# Side-chain swaps in a nanobody against a DUF1488 protein

The target is a DUF1488 domain-containing protein from Alcaligenaceae.

Target sequence: MGTFASATNAQVKDDDIIFSLTIKGEPRKFEISGDALRECFGAEDGTGSALLKAFERGSERIRAAAEEALNAPTDGITPLGTGDFEE

Starting nanobody, numbered sequentially along the chain: EVQLVESGGGVVQPGGSLRLSCAASGFKFRIYFMNWYRQAAGIERELIASIHSRGKTYYVKSVKGRFTISRDNSENTMYLQMNSLRAEDTGLYYCAKRRPVSPDGPVLSPDDRNYWGQGTLVTVSS

Here is the predicted structure of the unmutated complex.
């Protein structure tokens, strides 16, 4: 398990990764799609190992996208997709 | 040239319903997820619902079960069906699309991280 995955308590769920960040003192949940991990961060397939490896590779951009999501709720999940990383 | 235009707001009684629309242009709508925010007077905009490009939906607790987000990719349009409206639902409703995070891009404020529409006003009067 990589450093970002451990720090964010990342869990592979289906084709996605659910993770947590503390923002303004409160834990907030995010979900990054497997499509984003494959298309933007080089996941080779949909296996949990490949998804987590891509999650680590993309850690700086994934953290930025999560922290810059306006008013991510404490009582819901904020999704991140390919559009958060594709220009 | 990203443009978002909200419509469908109005005045309704508590328990009533409204359907908001967000017409999108200037980007490949069908491959991106979209968000609804609302803003009551004197507070910041809050995320209330999201819909992923593949159709998965996300809601905050206060609207779950009452609001339904949907999209029509052939019409580049996102919708918010609002049922069982309450006084606390009063506010401006915005559709939003986040800007991509670039490795070389500038640090943006939260408001600048989004493309916004002009908003459509929903008033739930007792």
């Amino acid at each position: 398990m990589g450093t970002f995955a451990s720090a964010t308590n990342a869990q592979v769920k289906d084709d996605d990764i659910i993770f947590s960040l503390t923002i303004k003192g409160e834990p907030r949940k995010f979900e990054i799609s497997g499509d984003a991990l494959r298309e933007c961060f080089g996941a080779e397939d949909g296996t949990g190992s490949a998804l987590l490896k891509a999650f680590e590779r993309g850690s700086e951009r994934i953290r930025a996208a999560a922290e810059e999501a306006l008013n991510a709720p404490t009582d819901g999940i904020t999704p991140l997709g390919t559009g958060d990383f594709e220009e | 040239e990203v443009q978002l235009v909200e419509s469908g707001g109005g005045v309704v009684q508590p328990g009533g319903s409204l359907r908001l629309s967000c017409a999108a242009s200037g980007f490949k709508f069908r491959i991106y997820f979209m968000n609804w925010y609302r803003q009551a007077a004197g507070i910041e905009r809050e995320l209330i619902a999201s819909i992923h490009s593949r159709g998965k939906t996300y809601y905050v607790k206060s609207v779950k079960g009452r609001f339904t987000i949907s999209r029509d990719n052939s019409e580049n349009t996102m919708y918010l069906q609002m049922n069982s409206l309450r006084a606390e639902d009063t506010g401006l409703y915005y559709c939003a699309k986040r800007r991509p995070v670039s490795p070389d891009g500038p640090v943006l404020s939260p408001d600048d991280r989004n493309y916004w529409g002009q908003g459509t006003l929903v008033t739930v009067s007792s």

All structures here are computer models, and the binding outcomes drawn from them are predicted rather than measured.

1. What happens when the binder's CDR3 takes the swap Arg98 to Met? Computed binding goes down sharply, and the starting design remains the template. Arg98 forms a salt bridge with target Asp84, hydrogen bonds to the Pro79 backbone and rests against Ala69. The mutant cannot be placed reliably, plausibly because methionine offers length without the charge or hydrogen-bond donors.

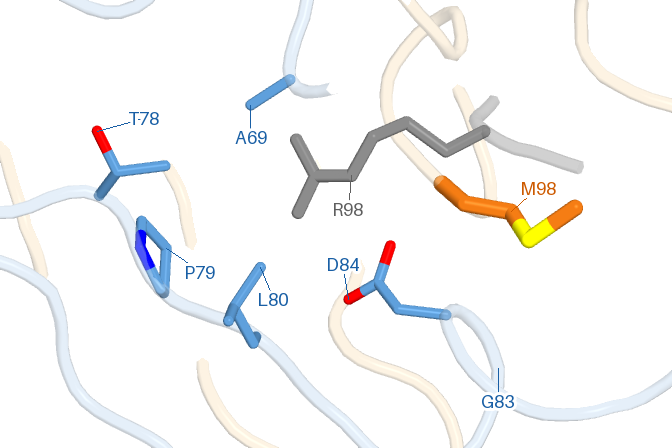
Binder Arg98 to Met near target Ala69, Pro79 and Asp84, with the old side chain gray, the new one orange and target residues blue. Dashes in these pictures mark polar contacts in a single prediction; the text counts only contacts that most of the models share.

2. How does the binder fare with Tyr58 to Ala, in CDR2? Computed binding falls far below the template's. The tyrosine hydrogen bonds to target Glu31 and lies against Glu31, Ile77 and Pro79. Alanine has neither ring nor hydroxyl, which may be why no dependable complex emerges.

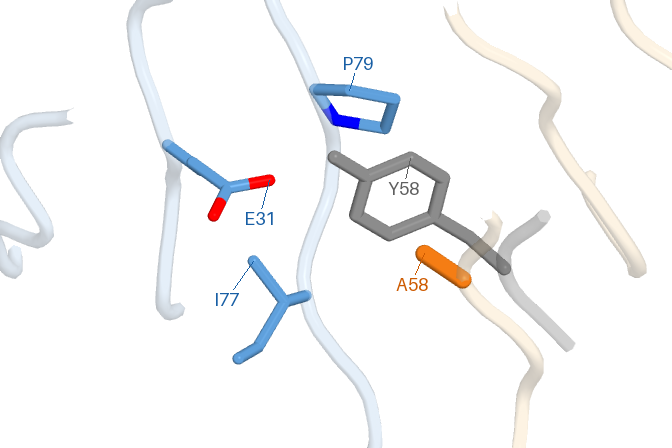
Binder Tyr58 to Ala beside target Glu31, Ile77 and Pro79.

3. What does Asp111 to Glu do in the binder's CDR3? Computed binding goes up, and this mutant becomes the template. Both side chains only graze target Leu70, so the local contacts do not explain the gain. Elsewhere, binder Leu47 now meets target Pro73 and Thr78, and binder Lys61 gains a backbone-to-backbone hydrogen bond with target Asp75, suggesting a subtly different seating.

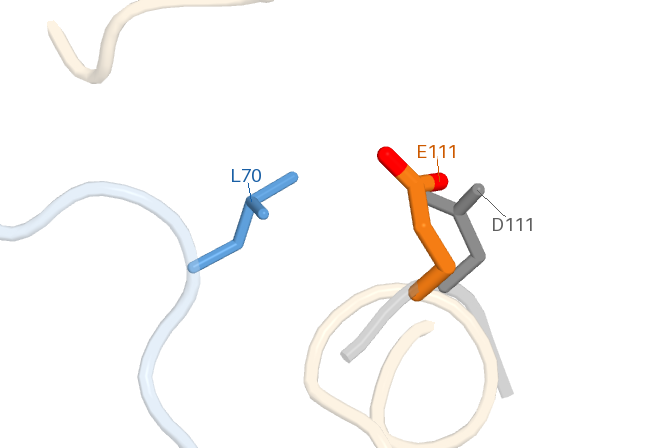
Binder Asp111 to Glu next to target Leu70.

4. What if the binder takes both Ser50 to Leu in CDR2 and Pro100 to Lys in CDR3? Computed binding drops steeply. In the template, Ser50 touches target Pro79, while Pro100 lies along target Phe85, Glu86 and Glu87. The mutant's placement is uncertain. Leucine may crowd its site, or losing proline may loosen the loop, but the effects cannot be separated.

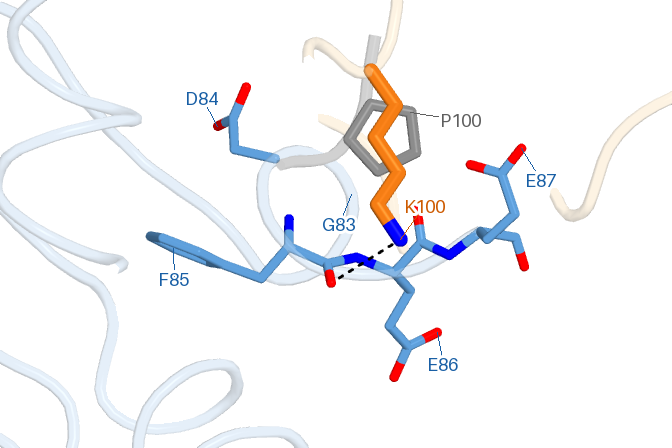
Binder Pro100 to Lys alongside target Gly83 through Glu87.

5. What comes of pairing Ser50 to Thr with Tyr59 to Thr in the binder's CDR2? Computed binding goes down. Thr50 keeps serine's contact with target Pro79, whereas Thr59 gives up tyrosine's faint touch on target Asp75 and Gly76. Binder Leu47, Lys56 and Val101 also lose contacts with target Thr78, Asp16 and Arg61, respectively. Either swap could be shifting the wider fit.

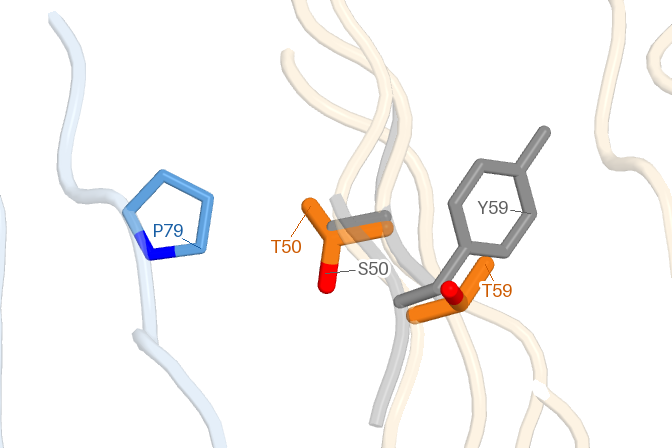
Binder Ser50 to Thr and Tyr59 to Thr, with target Pro79.

6. How does Ser50 to Thr do alongside Val107 to Tyr in the binder's CDR3? Computed binding goes down a long way. Thr50 still meets target Pro79, and Tyr107 leans on target Glu68, which valine only brushes. However, binder Leu47 parts from target Pro73 and Thr78. The added bulk may come at the expense of framework contact, though neither swap is tested alone.

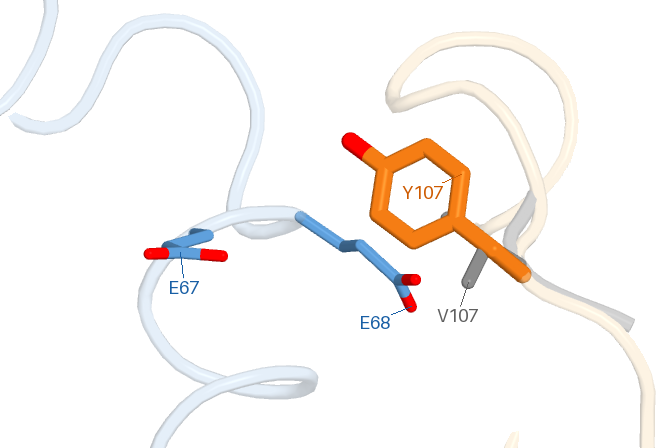
Binder Val107 to Tyr near target Glu67 and Glu68.

7. What is the effect of Pro100 to Glu in the binder? Computed binding falls sharply. Proline sits against target Phe85, Glu86 and Glu87, and its replacement leaves no trustworthy bound arrangement. Glutamate could be repelled by this acidic stretch. Since the mutant carrying lysine here also does poorly, losing proline's rigid shape is a plausible common cause.

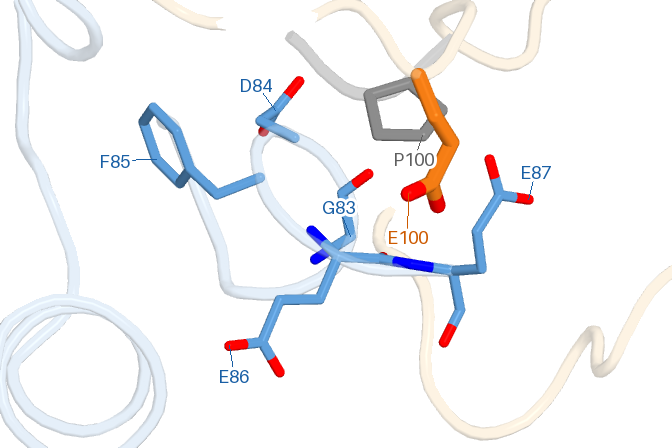
Binder Pro100 to Glu, overlaid on the template's pose, with target Gly83 through Glu87.

8. Where does Arg98 to Ser leave the binder? Computed binding is far down, and the model settles on no clear complex. Serine is polar, but it is uncharged and probably too short to replace arginine's links to target Asp84 and the Pro79 backbone.

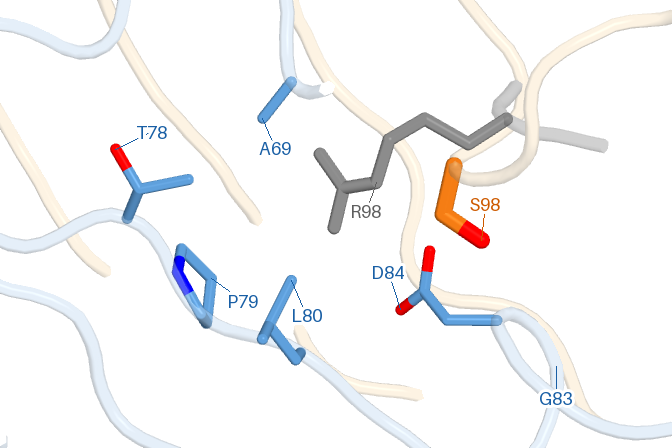
Binder Arg98 to Ser, laid onto the template's pose, near target Ala69, Pro79 and Asp84.

9. What follows from Tyr58 to Arg in the binder? Computed binding goes down heavily. Arginine turns the hydrogen bond with target Glu31 into a salt bridge and still touches Ile77, but loses the packing against Glu31 and Pro79. Binder Val101 also stops nestling against target Arg61. A matching charge apparently cannot make up for the fit of tyrosine.

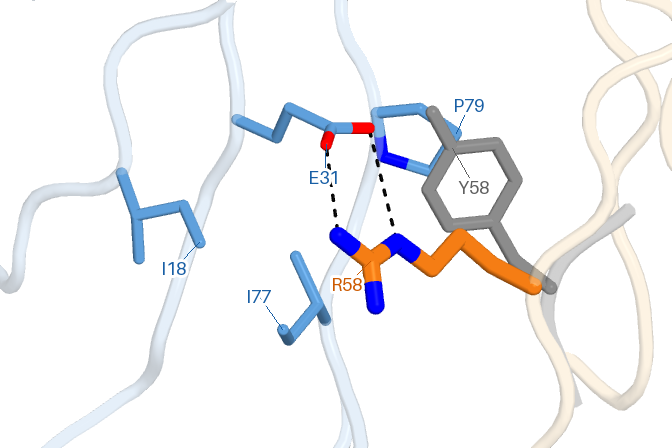
Binder Tyr58 to Arg among target Ile18, Glu31, Ile77 and Pro79.

10. How does the binder respond to Tyr58 to Phe together with Arg98 to Leu? Computed binding drops greatly, with no reliable placement on the target. Phenylalanine lacks the hydroxyl that bonds to target Glu31, and leucine cannot reproduce arginine's polar links to target Asp84 and Pro79. The other Arg98 mutants suggest that this loss alone could suffice, so the hydroxyl's worth stays unresolved.

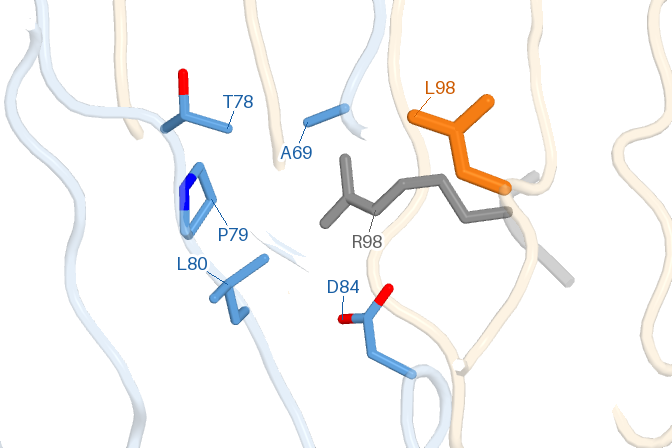
Binder Arg98 to Leu, superimposed on the template's pose, with target Ala69, Pro79 and Asp84.

11. What happens with Val101 to Asp in the binder's CDR3? Computed binding goes down steeply. Valine fits against target Arg61, Ala64 and Ala65, while its backbone hydrogen bonds to Arg61 and Asp84. The mutant has no well-defined binding position. Aspartate is similar in size, so the likely cost is placing a charge against small nonpolar side chains, with target acids nearby.

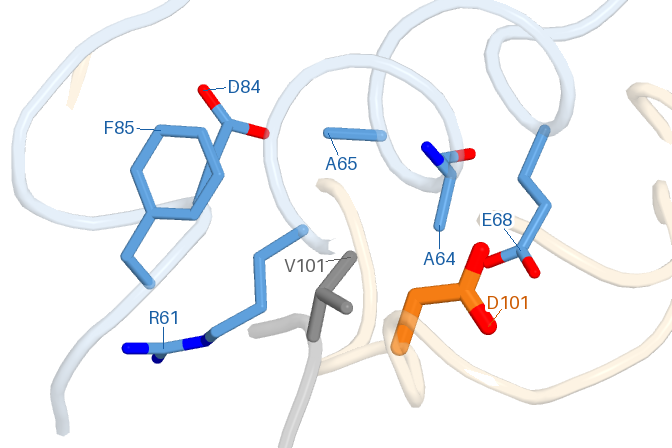
Binder Val101 to Asp, overlaid on the template's pose, near target Arg61, Ala64, Ala65 and Asp84.

12. What does an aromatic swap, Arg98 to Phe, do to the binder? It sends computed binding far down and leaves the complex uncertain. The ring supplies bulk but cannot form the salt bridge to target Asp84 or the hydrogen bond to Pro79. Taken with methionine and serine, this points to a need for both reach and positive charge.

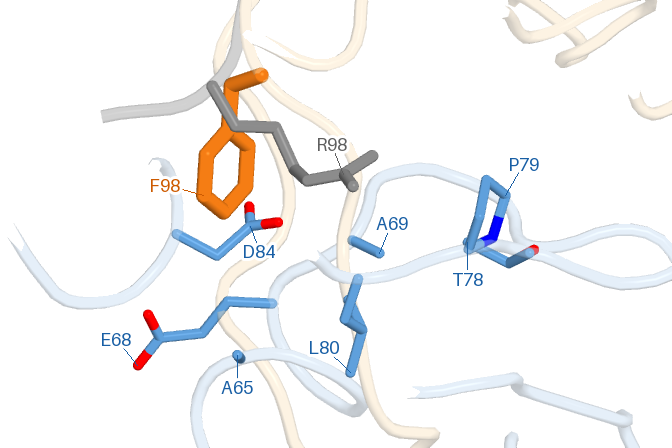
Binder Arg98 to Phe, laid onto the template's pose, among target Glu68, Ala69, Pro79 and Asp84.

13. How does Lys56 to Asn play out in the binder's CDR2? Computed binding falls by a wide margin. In the template, lysine forms salt bridges with target Asp16 and Glu31. The mutant yields no convincing complex, probably because the shorter, neutral asparagine cannot pair with these acids in the same way.

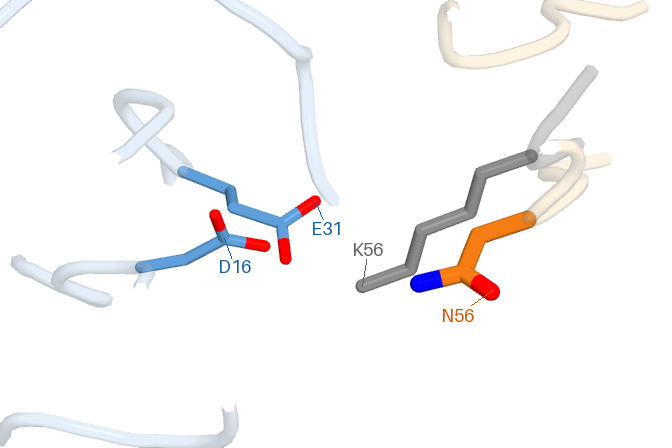
Binder Lys56 to Asn beside target Asp16 and Glu31.

14. What if the binder takes Phe33 to Asn in CDR1 and Leu108 to Lys in CDR3? Computed binding goes up sharply, and both swaps enter the template. Phe33 presses against target Pro79, Leu80 and Gly81, which asparagine only skims. Leu108 grazes target Glu68, while lysine finds no lasting partner. Binder His52 gains contact with target Ser33, but binder Leu47 leaves target Thr78, Lys56 loses its bridge to target Asp16, and Val101 its hydrogen bond to target Arg61. These contacts do not readily explain the gain. Relief of crowding at position 33 or added positive charge near an acidic target might contribute, but neither swap can be credited alone.

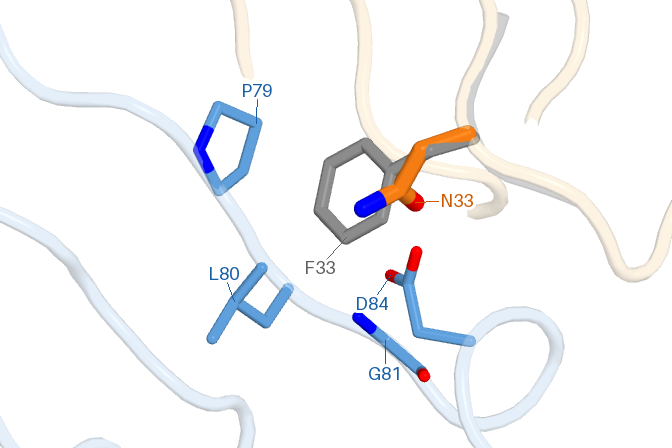
Binder Phe33 to Asn near target Pro79, Leu80, Gly81 and Asp84.

15. What is the result of Val101 to Ser in the binder? Against the new template, computed binding goes down sharply. Valine rests on target Ala65 and Phe85 and shares a backbone-to-backbone hydrogen bond with Asp84. Serine makes only glancing contact with target Glu68, Asp84 and Glu87. The nonpolar side chain seems to hold the loop where its backbone can bond.

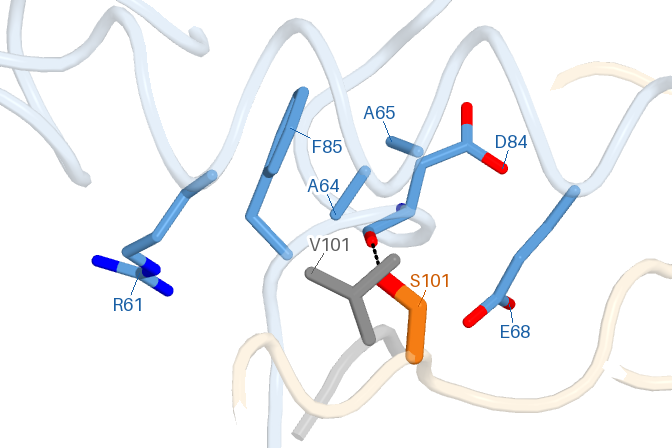
Binder Val101 to Ser with target Ala64, Ala65, Glu68, Asp84 and Phe85.

16. How does the binder fare with Tyr58 to Trp? Computed binding drops a long way. Tryptophan still covers target Ile77 and Pro79, but loses both the hydrogen bond and the packing with Glu31. Elsewhere, binder Arg54 gains a salt bridge to target Asp15, and binder Lys61 no longer lies snugly against target Asp75. An aromatic ring alone appears insufficient here.

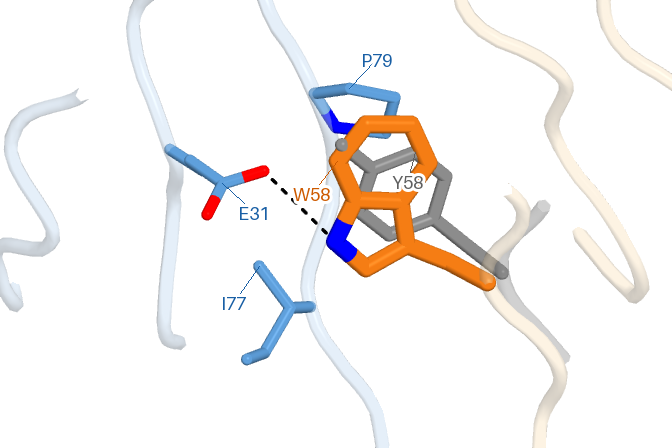
Binder Tyr58 to Trp beside target Glu31, Ile77 and Pro79.

17. What comes of combining Arg98 to Asn and Arg113 to Tyr in the binder's CDR3? Computed binding goes far down, and the mutant cannot be positioned with confidence. The swaps remove the charges that pair Arg98 with target Asp84 and Arg113 with target Glu68. Because losing Arg98 is already costly alone, the share owed to Arg113 is unknown.

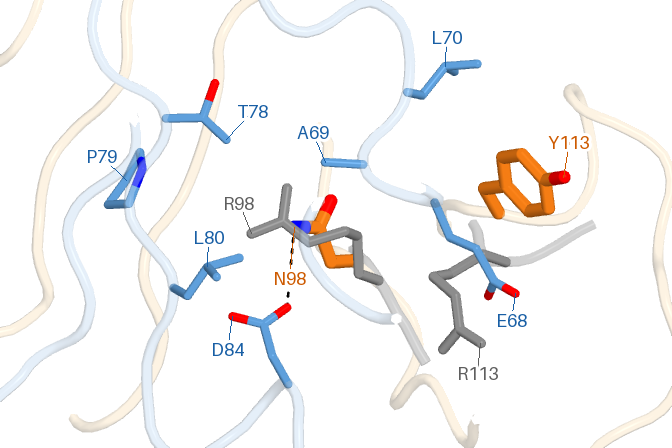
Binder Arg98 to Asn and Arg113 to Tyr, with target Glu68, Ala69, Pro79 and Asp84.

18. What do Val101 to Glu and Pro110 to Lys do together in the binder? Computed binding falls steeply, leaving no dependable model of the complex. Valine meets target Ala64, Ala65 and Phe85, and proline meets target Leu70. Both swaps put charges at nonpolar contacts, so either could be responsible.

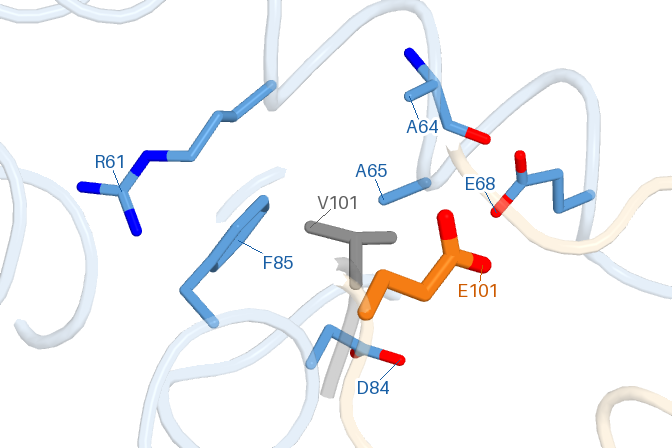
Binder Val101 to Glu, superimposed on the template's pose, near target Ala64, Ala65, Asp84 and Phe85.

19. What happens with His52 to Thr in the binder's CDR2? Computed binding goes up, and the swap joins the template. Histidine touches target Ser33, whereas threonine sits against target Pro79. Binder Asn33 now hydrogen bonds to that proline's backbone and binder Lys56 regains its bridge to target Asp16, although binder Val101 slips off target Ala64. The smaller, branched side chain may let the loops settle better around target Pro79.

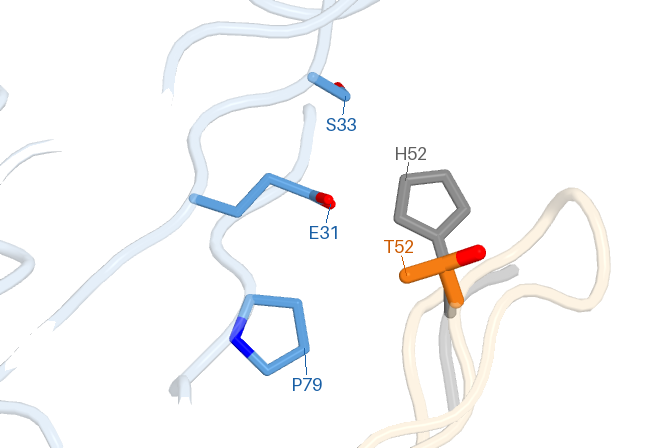
Binder His52 to Thr near target Glu31, Ser33 and Pro79.

The best design overall is mutant 19, which carries Phe33 to Asn, His52 to Thr, Leu108 to Lys and Asp111 to Glu. Its computed binding is far above that of the starting design, and its interface is modelled with confidence.

Its sequence: EVQLVESGGGVVQPGGSLRLSCAASGFKFRIYNMNWYRQAAGIERELIASITSRGKTYYVKSVKGRFTISRDNSENTMYLQMNSLRAEDTGLYYCAKRRPVSPDGPVKSPEDRNYWGQGTLVTVSS

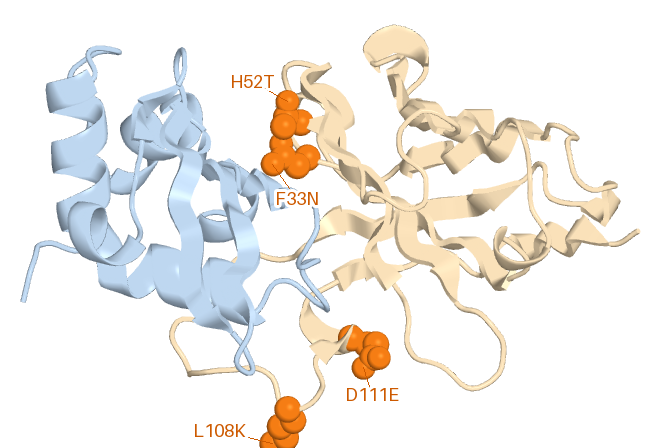
The whole final complex, with the target pale blue, the binder pale orange and the side chains that differ from the start as orange spheres.

The predictions favor a binder that meets this acidic target with well-placed positive charges. The clearest case is binder Arg98, which reaches target Asp84 and the Pro79 backbone, followed by binder Lys56, which pairs with target Asp16 and Glu31. Binder Arg54 and Arg113 bridge to target Asp35 and Glu68, though neither is tested alone.

Around target Pro79, the models prefer tyrosine at binder position 58, where it both packs and hydrogen bonds, and compact polar neighbors: Thr52 and, on evidence from paired swaps only, Asn33 and Ser50. In CDR3 they favor a rigid Pro100 and a nonpolar Val101, along with glutamate over aspartate at 111. In the final complex, binder Glu111 joins Tyr37, Pro110 and Trp116 around target Leu70.

The predictions argue against neutral replacements for binder Arg98 or Lys56, polar or acidic side chains at 101, and giving up Pro100 or Tyr58. They also caution against judging a swap by one new contact, since a mutant can gain a salt bridge while its computed binding goes down.